Biochemist: The target is an NTF2-related export protein from a laurasiatherian mammal, possibly just one domain of it. Its sequence: MATSVDFKTHVDQACRAAEEFVNIYYETMDKRRRALTRLYLDKATLIWNGNVVTGLEALTNFFEMLPSSEFQVNMLDCQPVHEQATQAQTTVLVVTSGTVKFDGNKQHYFNQNFLLTAQSTPNNTVWKIASDCFRFQDWASS
The starting design, a 65-residue minibinder: MDEELREAFEEILEEVREYLKDSEDYDRIVRVIARQYRRARRKGISAETFREAMLSYIQYARANQ

The two are predicted to dock like this:
């Protein structure tokens, strides 16, 4: 039996893990870019402003080509995915938004969605990105 | 190999000249693209990956105008 307290506790624990992951993610993106793909599953897929990038080698090369960045996360939402839908794979949907400044003069708003999965190890749980969708939010029409 | 990457670089620079020539950030944008081109050569990154990343960056820069 699951009560509202049990579900709320499960959500709170998953979202705390997601918040820690997001902090690590953007710190890594800004300051340790070459290590960023360690946070992704081997077959993870990124959609970056409509461009599809799949797999660790492609992700590494793509992120290496992006200029340096300064991210500020303003909002974070998270929602665990129901265990029944994932066959007991712990999975969390995380949505971030905020501002990013790539090597240049001005910053823009962004939105990013992560699907995080928990990887069981003998010692702990490691979170990895299965799916990633990134967009600039103030994309002007020409 | 290097020729495809060089062609992509020159195409990217032409887009910058066409759409960003009046940007106050024009010179910095060109320097960033040139730096990333040199990195792509050094690391053996494909022309397609270079183009995708730089086109995304150019679209970001155009939105700042």
């Amino acid at each position: 039996m699951a009560t509202s307290v049990d579900f709320k506790t499960h959500v709170d624990q998953a979202c705390r893990a997601a918040e820690e992951f997001v902090n690590i993610y953007y710190e890594t993106m800004d300051k340790r870019r070459r290590a960023l793909t360690r946070l992704y599953l081997d077959k993870a897929t990124l959609i970056w402003n409509g461009n599809v990038v799949t797999g660790l080698e492609a992700l590494t090369n793509f992120f290496e080509m992006l200029p340096s960045s300064e991210f500020q996360v303003n909002m974070l939402d998270c929602q665990p995915v129901h265990e029944q839908a994932t066959q007991a794979q712990t999975t969390v949907l995380v949505v971030t938004s905020g501002t990013v400044k790539f090597d240049g003069n001005k910053q823009h708003y962004f939105n990013q969605n992560f699907l995080l999965t928990a990887q069981s190890t003998p010692n702990n749980t490691v979170w990895k990105i299965a799916s990633d969708c990134f967009r600039f939010q103030d994309w002007a029409s020409s | 190999m290097d020729e495809e990457l060089r062609e992509a670089f020159e195409e990217i620079l032409e887009e910058v000249r066409e759409y960003l020539k009046d940007s106050e950030d024009y010179d910095r944008i060109v320097r960033v693209i040139a730096r990333q081109y040199r990195r792509a050569r050094r690391k053996g990154i494909s022309a397609e990956t270079f183009r995708e990343a730089m086109l995304s960056y150019i679209q970001y820069a155009r939105a700042n105008q």
Where does it sit?

Structural biologist: Its second and third helices cover a site that includes the target's helical F62, E64 and M65, strand residues such as W48 and F102, and the loop from D103 to Q107. Every structure and outcome here is computed, not measured.

Biochemist: With the starting design as the reference, what does the mutation E18->R do to binding?

Structural biologist: Predicted binding becomes weaker. Position 18, in the binder's first helix, makes no lasting target contact with either side chain. Elsewhere, the binder's Y57 trades a hydrogen bond to the target's D103 backbone for one to N105, among other shifts, but these don't clearly explain the loss.

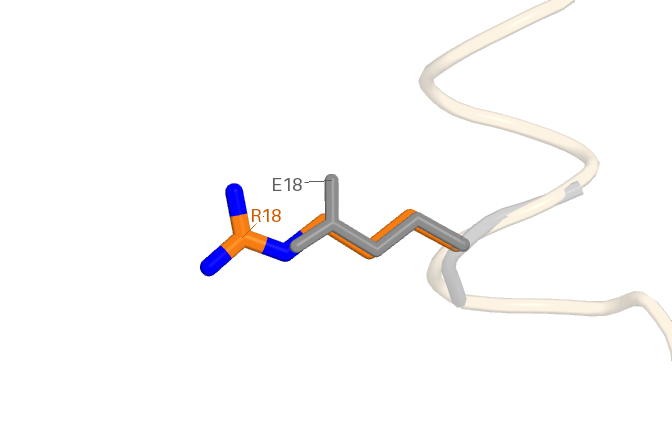
E18->R, with no target residue near enough to draw; close-ups show old side chains in gray, new ones in orange and target residues in blue. In every panel, a dashed line is a polar contact in that particular model; the text follows the consensus of the predictions, so the two can differ.

Biochemist: In which direction do R35->M and Q59->A together push binding?

Structural biologist: Sharply downward in the prediction, leaving no reliable pose. The binder's R35 forms a salt bridge with the target's D103, which methionine cannot do, while its Q59 has no stable contact. Losing the bridge is a plausible cause, but the mutations aren't separated.

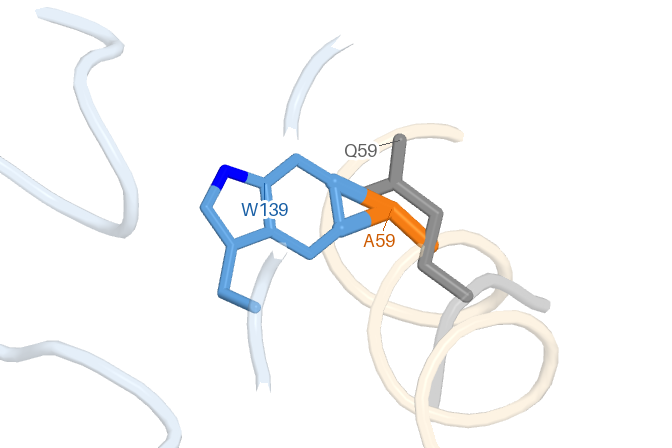
Q59->A, with the target's W139.

Biochemist: Is V32->M with A40->H harmful or helpful?

Structural biologist: Very harmful, as modelled; the binder cannot be placed with confidence. In its second helix, V32 rests against the target's P67 and D103, and A40 against M65. Both replacements are larger, so either could crowd the interface.

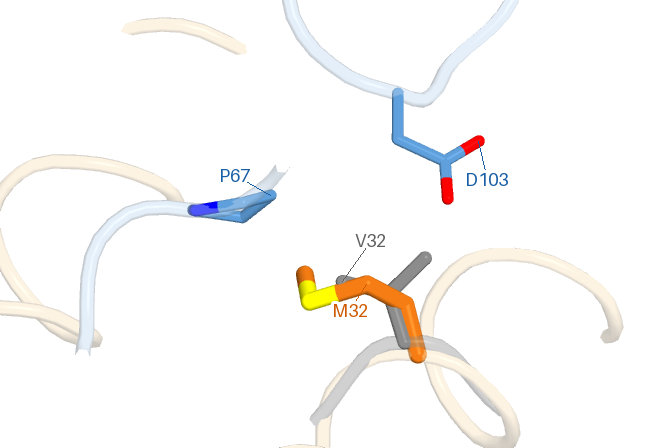
V32->M laid onto the earlier design's pose, with the target's P67 and D103.

Biochemist: Does A40->S alone impair binding?

Structural biologist: Yes, predicted binding is badly impaired, and the pose becomes uncertain. Serine adds just a hydroxyl where alanine's methyl meets the target's M65, so I infer that this greasy contact tolerates polarity poorly.

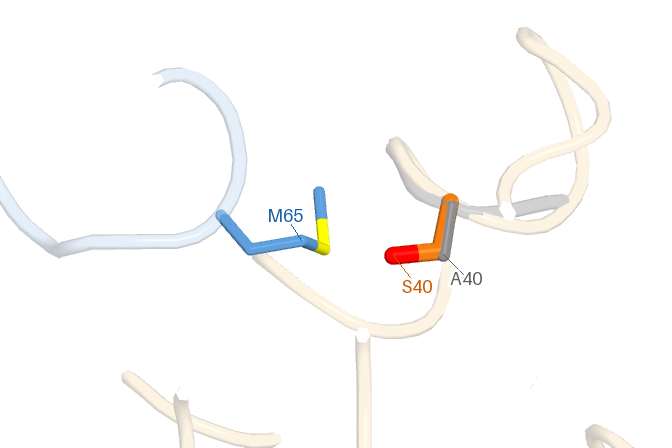
A40->S laid onto the earlier design's pose, with the target's M65.

Biochemist: By your best estimate, does E52->M strengthen, weaken or preserve binding?

Structural biologist: It strengthens it, by this estimate. Glutamate, in the binder's third helix, only grazes the target's N51 and F62; methionine lies against both and reaches V53. A flexible, nonpolar chain probably suits this largely hydrophobic patch better than a charge. This becomes the reference.

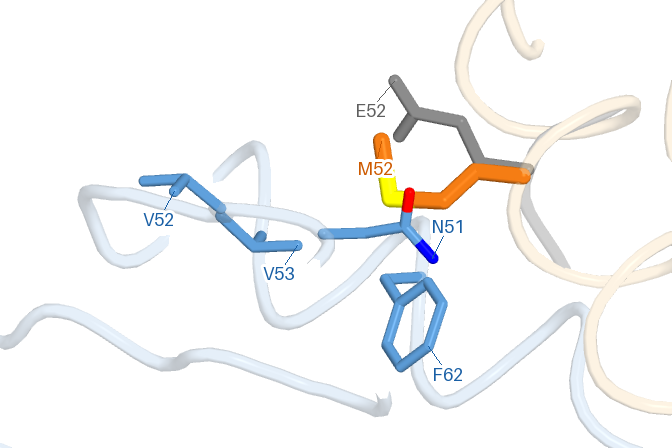
E52->M, with the target's N51, V52, V53 and F62.

Biochemist: How does Q36->G fare against that reference?

Structural biologist: Far worse, in the prediction. The binder's Q36 hydrogen-bonds to the backbone of the target's E64 and M65, whereas glycine hardly reaches M65. Losing those bonds probably matters, and glycine may also loosen the second helix.

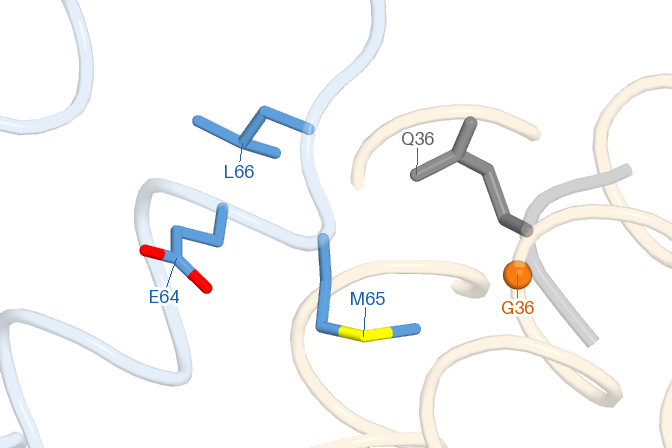
Q36->G, with the target's E64, M65 and L66.

Biochemist: What consequence does A40->L have?

Structural biologist: Computed binding becomes much weaker, with no dependable pose. Leucine keeps the contact with the target's M65 nonpolar in principle, but is probably too bulky. Taken with serine, that suggests the position needs to be both small and nonpolar.

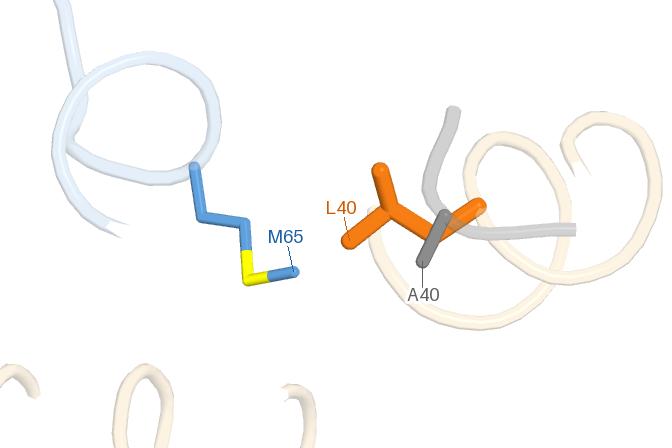
A40->L, with the target's M65.

Biochemist: Which way does R39->Q push binding?

Structural biologist: Nowhere much; predicted binding stays put. Glutamine, in the binder's second helix, keeps the packing against the target's M65. It gives up arginine's salt bridge to E64, but also removes a positive charge near the target's R34, and those effects may cancel. The reference keeps arginine.

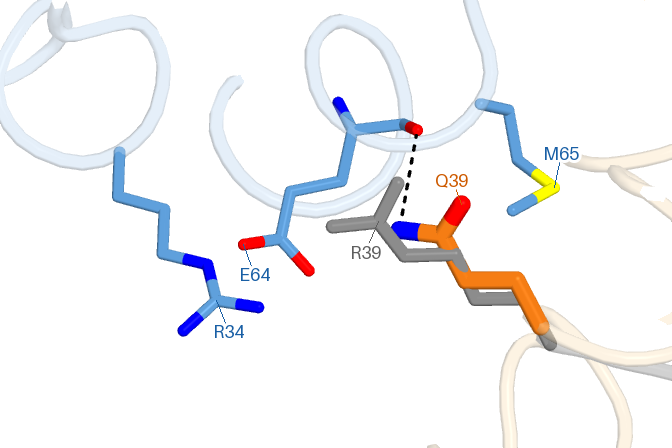
R39->Q, with the target's R34, E64 and M65.

Biochemist: Does A53->W help or harm the complex?

Structural biologist: It is predicted to harm it greatly, and no convincing pose remains. The binder's A53 nestles against the target's F62 and M65, where there is presumably no room for an indole ring.

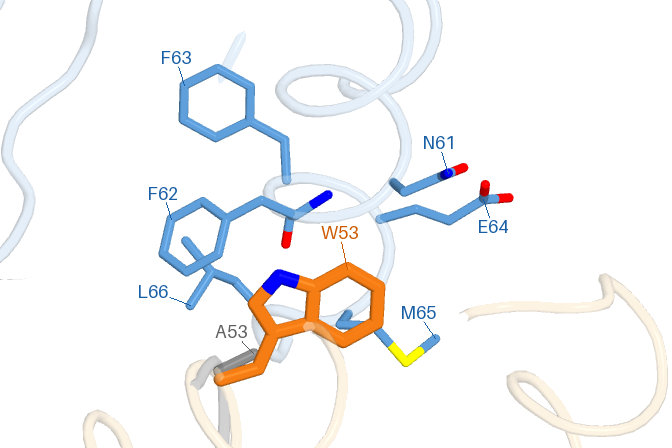
A53->W laid onto the earlier design's pose, with the target's N61 through L66.

Biochemist: Is binding impaired by V32->T?

Structural biologist: No, modelled binding improves. Threonine has nearly valine's shape and still sits against the target's P67 and D103, while adding a hydrogen bond to D103. That bond, won without extra bulk, is the likely gain. The reference now carries T32 and M52.

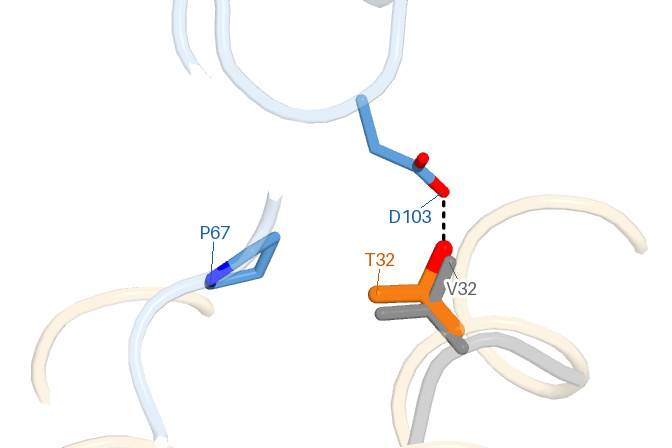
V32->T, with the target's P67 and D103.

Biochemist: What's your estimate for Y57->H together with A63->F?

Structural biologist: They greatly weaken binding, by this estimate, and the placement is unreliable. The binder's Y57 lies against the target's P67 and F102 and hydrogen-bonds to N105, while its A63 touches H108. Histidine shortens the reach and phenylalanine adds bulk; either or both could be responsible.

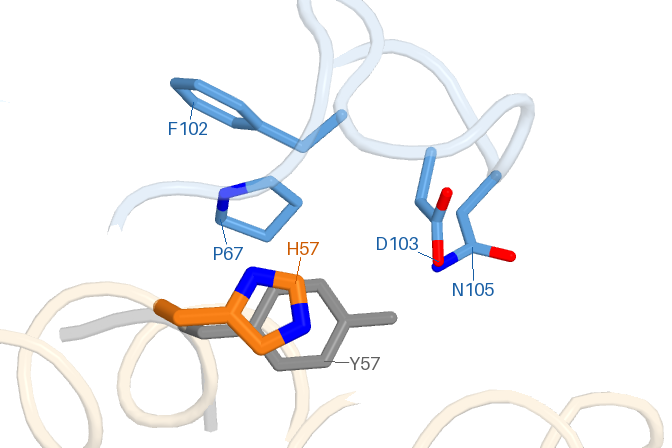
Y57->H, with the target's P67, F102, D103 and N105.

Biochemist: How does Y57->K alone compare with the reference?

Structural biologist: It fares far worse in the model, with no trustworthy pose. Lysine replaces a flat ring with a flexible, charged chain, probably a poor partner for the target's nonpolar P67 and F102.

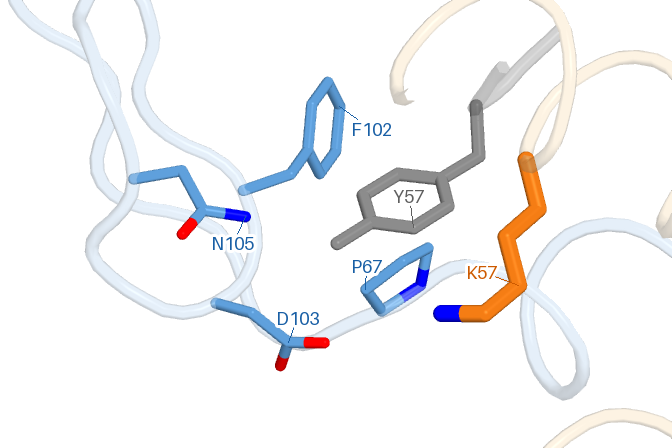
Y57->K, with the target's P67, F102, D103 and N105.

Biochemist: What happens to binding with R39->K and N64->S together?

Structural biologist: It is predicted to become stronger. Lysine keeps the hydrogen bond that arginine makes in this reference to the target's E64 backbone, and the contact with M65, but no longer packs against E64. Near the binder's tip, serine gives up asparagine's packing and backbone hydrogen bond with the target's K106, only brushing K106, Q107 and H108. The contacts don't explain the gain, and neither mutation can take the credit alone. Both join the reference.

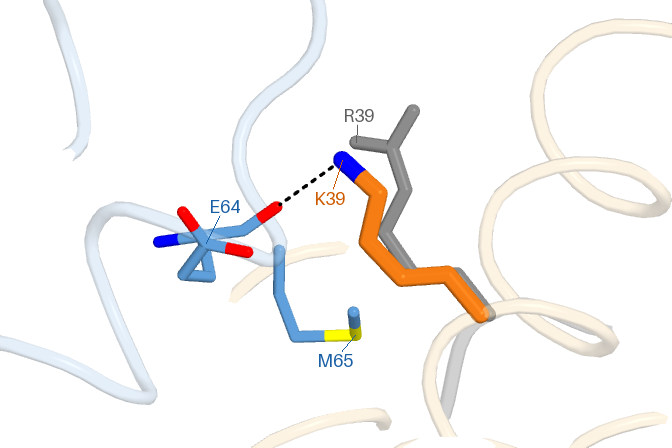
R39->K, with the target's E64 and M65.

Biochemist: In which direction does Y57->W move binding?

Structural biologist: Steeply downward, as computed. Tryptophan still meets the target's P67 and F102, but the hydrogen bond to N105 goes, as does the contact of the binder's Y60 with the target's K101. An aromatic ring alone seems insufficient; tyrosine's size and hydroxyl may both matter.

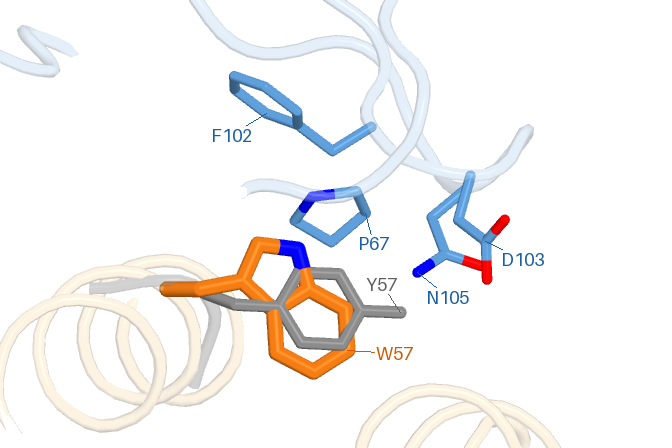
Y57->W, with the target's P67, F102, D103 and N105.

Biochemist: Is A53->Y helpful or harmful?

Structural biologist: Very harmful in the prediction, leaving the pose in doubt. As with tryptophan here, a large ring probably cannot fit where alanine meets the target's F62 and M65.

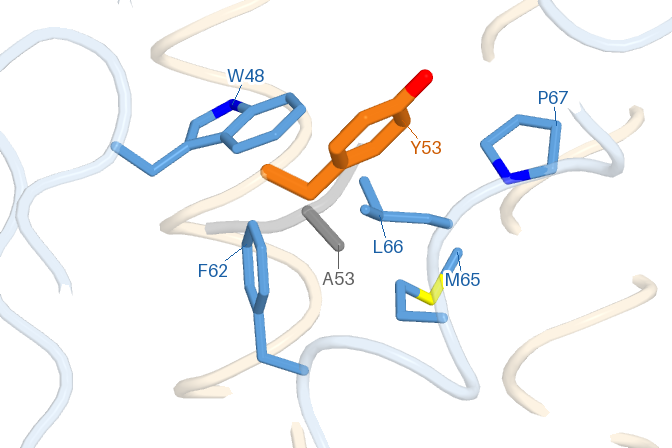
A53->Y, with the target's W48, F62, M65, L66 and P67.

Biochemist: Does K43->R impair binding?

Structural biologist: No, predicted binding is left essentially intact. At the end of the binder's second helix, either side chain forms a salt bridge with the target's E64 and sits near the like-charged R34, so little changes chemically. Lysine stays.

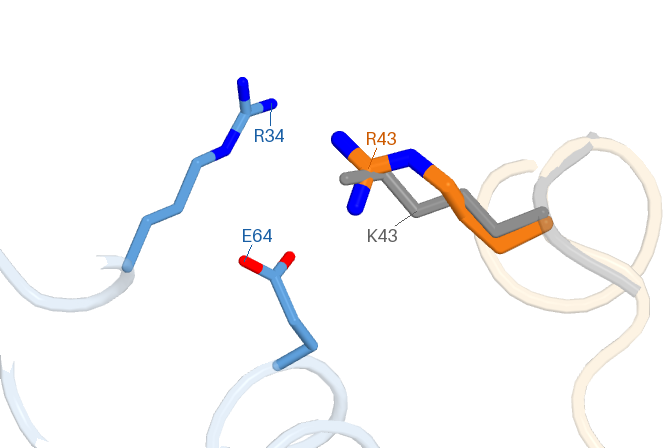
K43->R, with the target's R34 and E64.

Biochemist: Would you expect D25->N to strengthen, weaken or preserve binding?

Structural biologist: To preserve it, by this estimate. Aspartate, in the loop before the binder's second helix, just skims the target's N105 and K106. Asparagine gains a hydrogen bond to N105, but at this edge of the site it may be worth little more than a bond to water. The reference is unchanged.

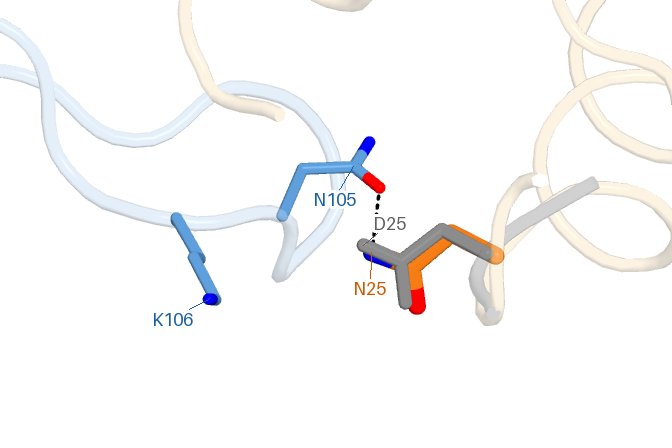
D25->N, with the target's N105 and K106.

Biochemist: How does Q36->Y with T49->L fare against the reference?

Structural biologist: Far worse, as predicted, with no credible pose. Tyrosine removes the amide that bonds to the target's E64 and M65 backbone, and leucine enlarges a third-helix residue resting on the target's N61 and F62. The result with glycine makes position 36 a suspect, but leucine may contribute too.

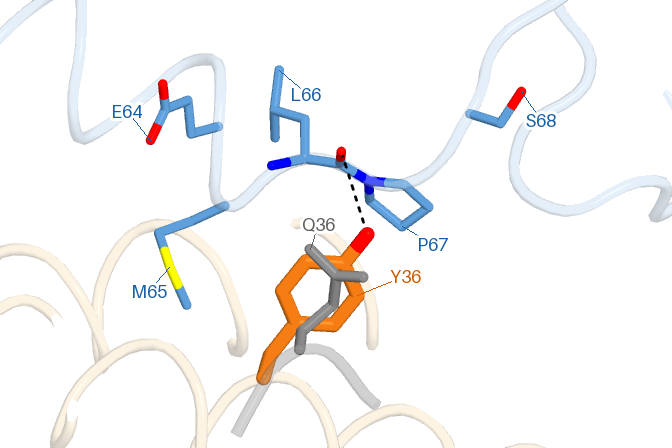
Q36->Y, with the target's E64 through S68.

Biochemist: Which design is best overall?

Structural biologist: The one carrying V32->T, R39->K, E52->M and N64->S. It is predicted to bind far better than the start, with a confidently modelled interface. Its sequence: MDEELREAFEEILEEVREYLKDSEDYDRIVRTIARQYRKARRKGISAETFRMAMLSYIQYARASQ

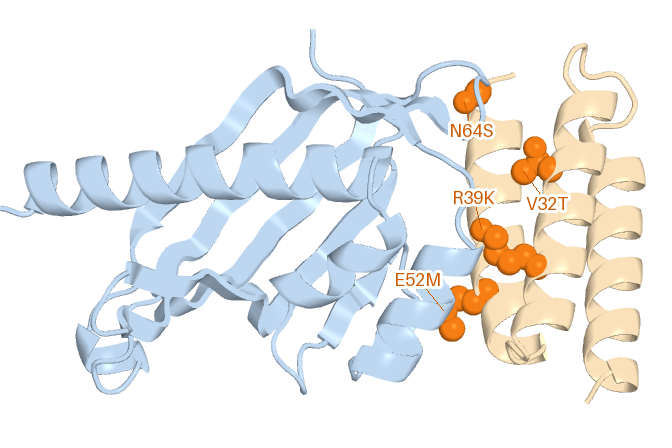
The final complex, with the target in pale blue, the binder in pale orange and side chains that differ from the start as orange spheres.

Biochemist: So what does this target want from a binder?

Structural biologist: The predictions favor a close, nonpolar fit around the target's F62 and M65: alanine at binder positions 40 and 53, with methionine at 52 reaching V53. They favor glutamine at 36 for the target's E64 and M65 backbone, threonine at 32 for D103, and tyrosine at 57 for P67, F102 and N105.

The binder's S56 bonds to the target's W48 and N49, and its Y60 lies against F102, H108 and F136, though neither is varied. Its R35 pairs with the target's D103 and looks worth keeping, on the evidence of a double mutation only. Binder positions 25, 39 and 43 accept the similar polar residues tried, and K39 with S64 is favored as a pair.

The predictions argue against bulk or a hydroxyl at 40, large rings at 53, glycine at 36, lysine or tryptophan at 57, and arginine at 18, even though that position lies away from the interface.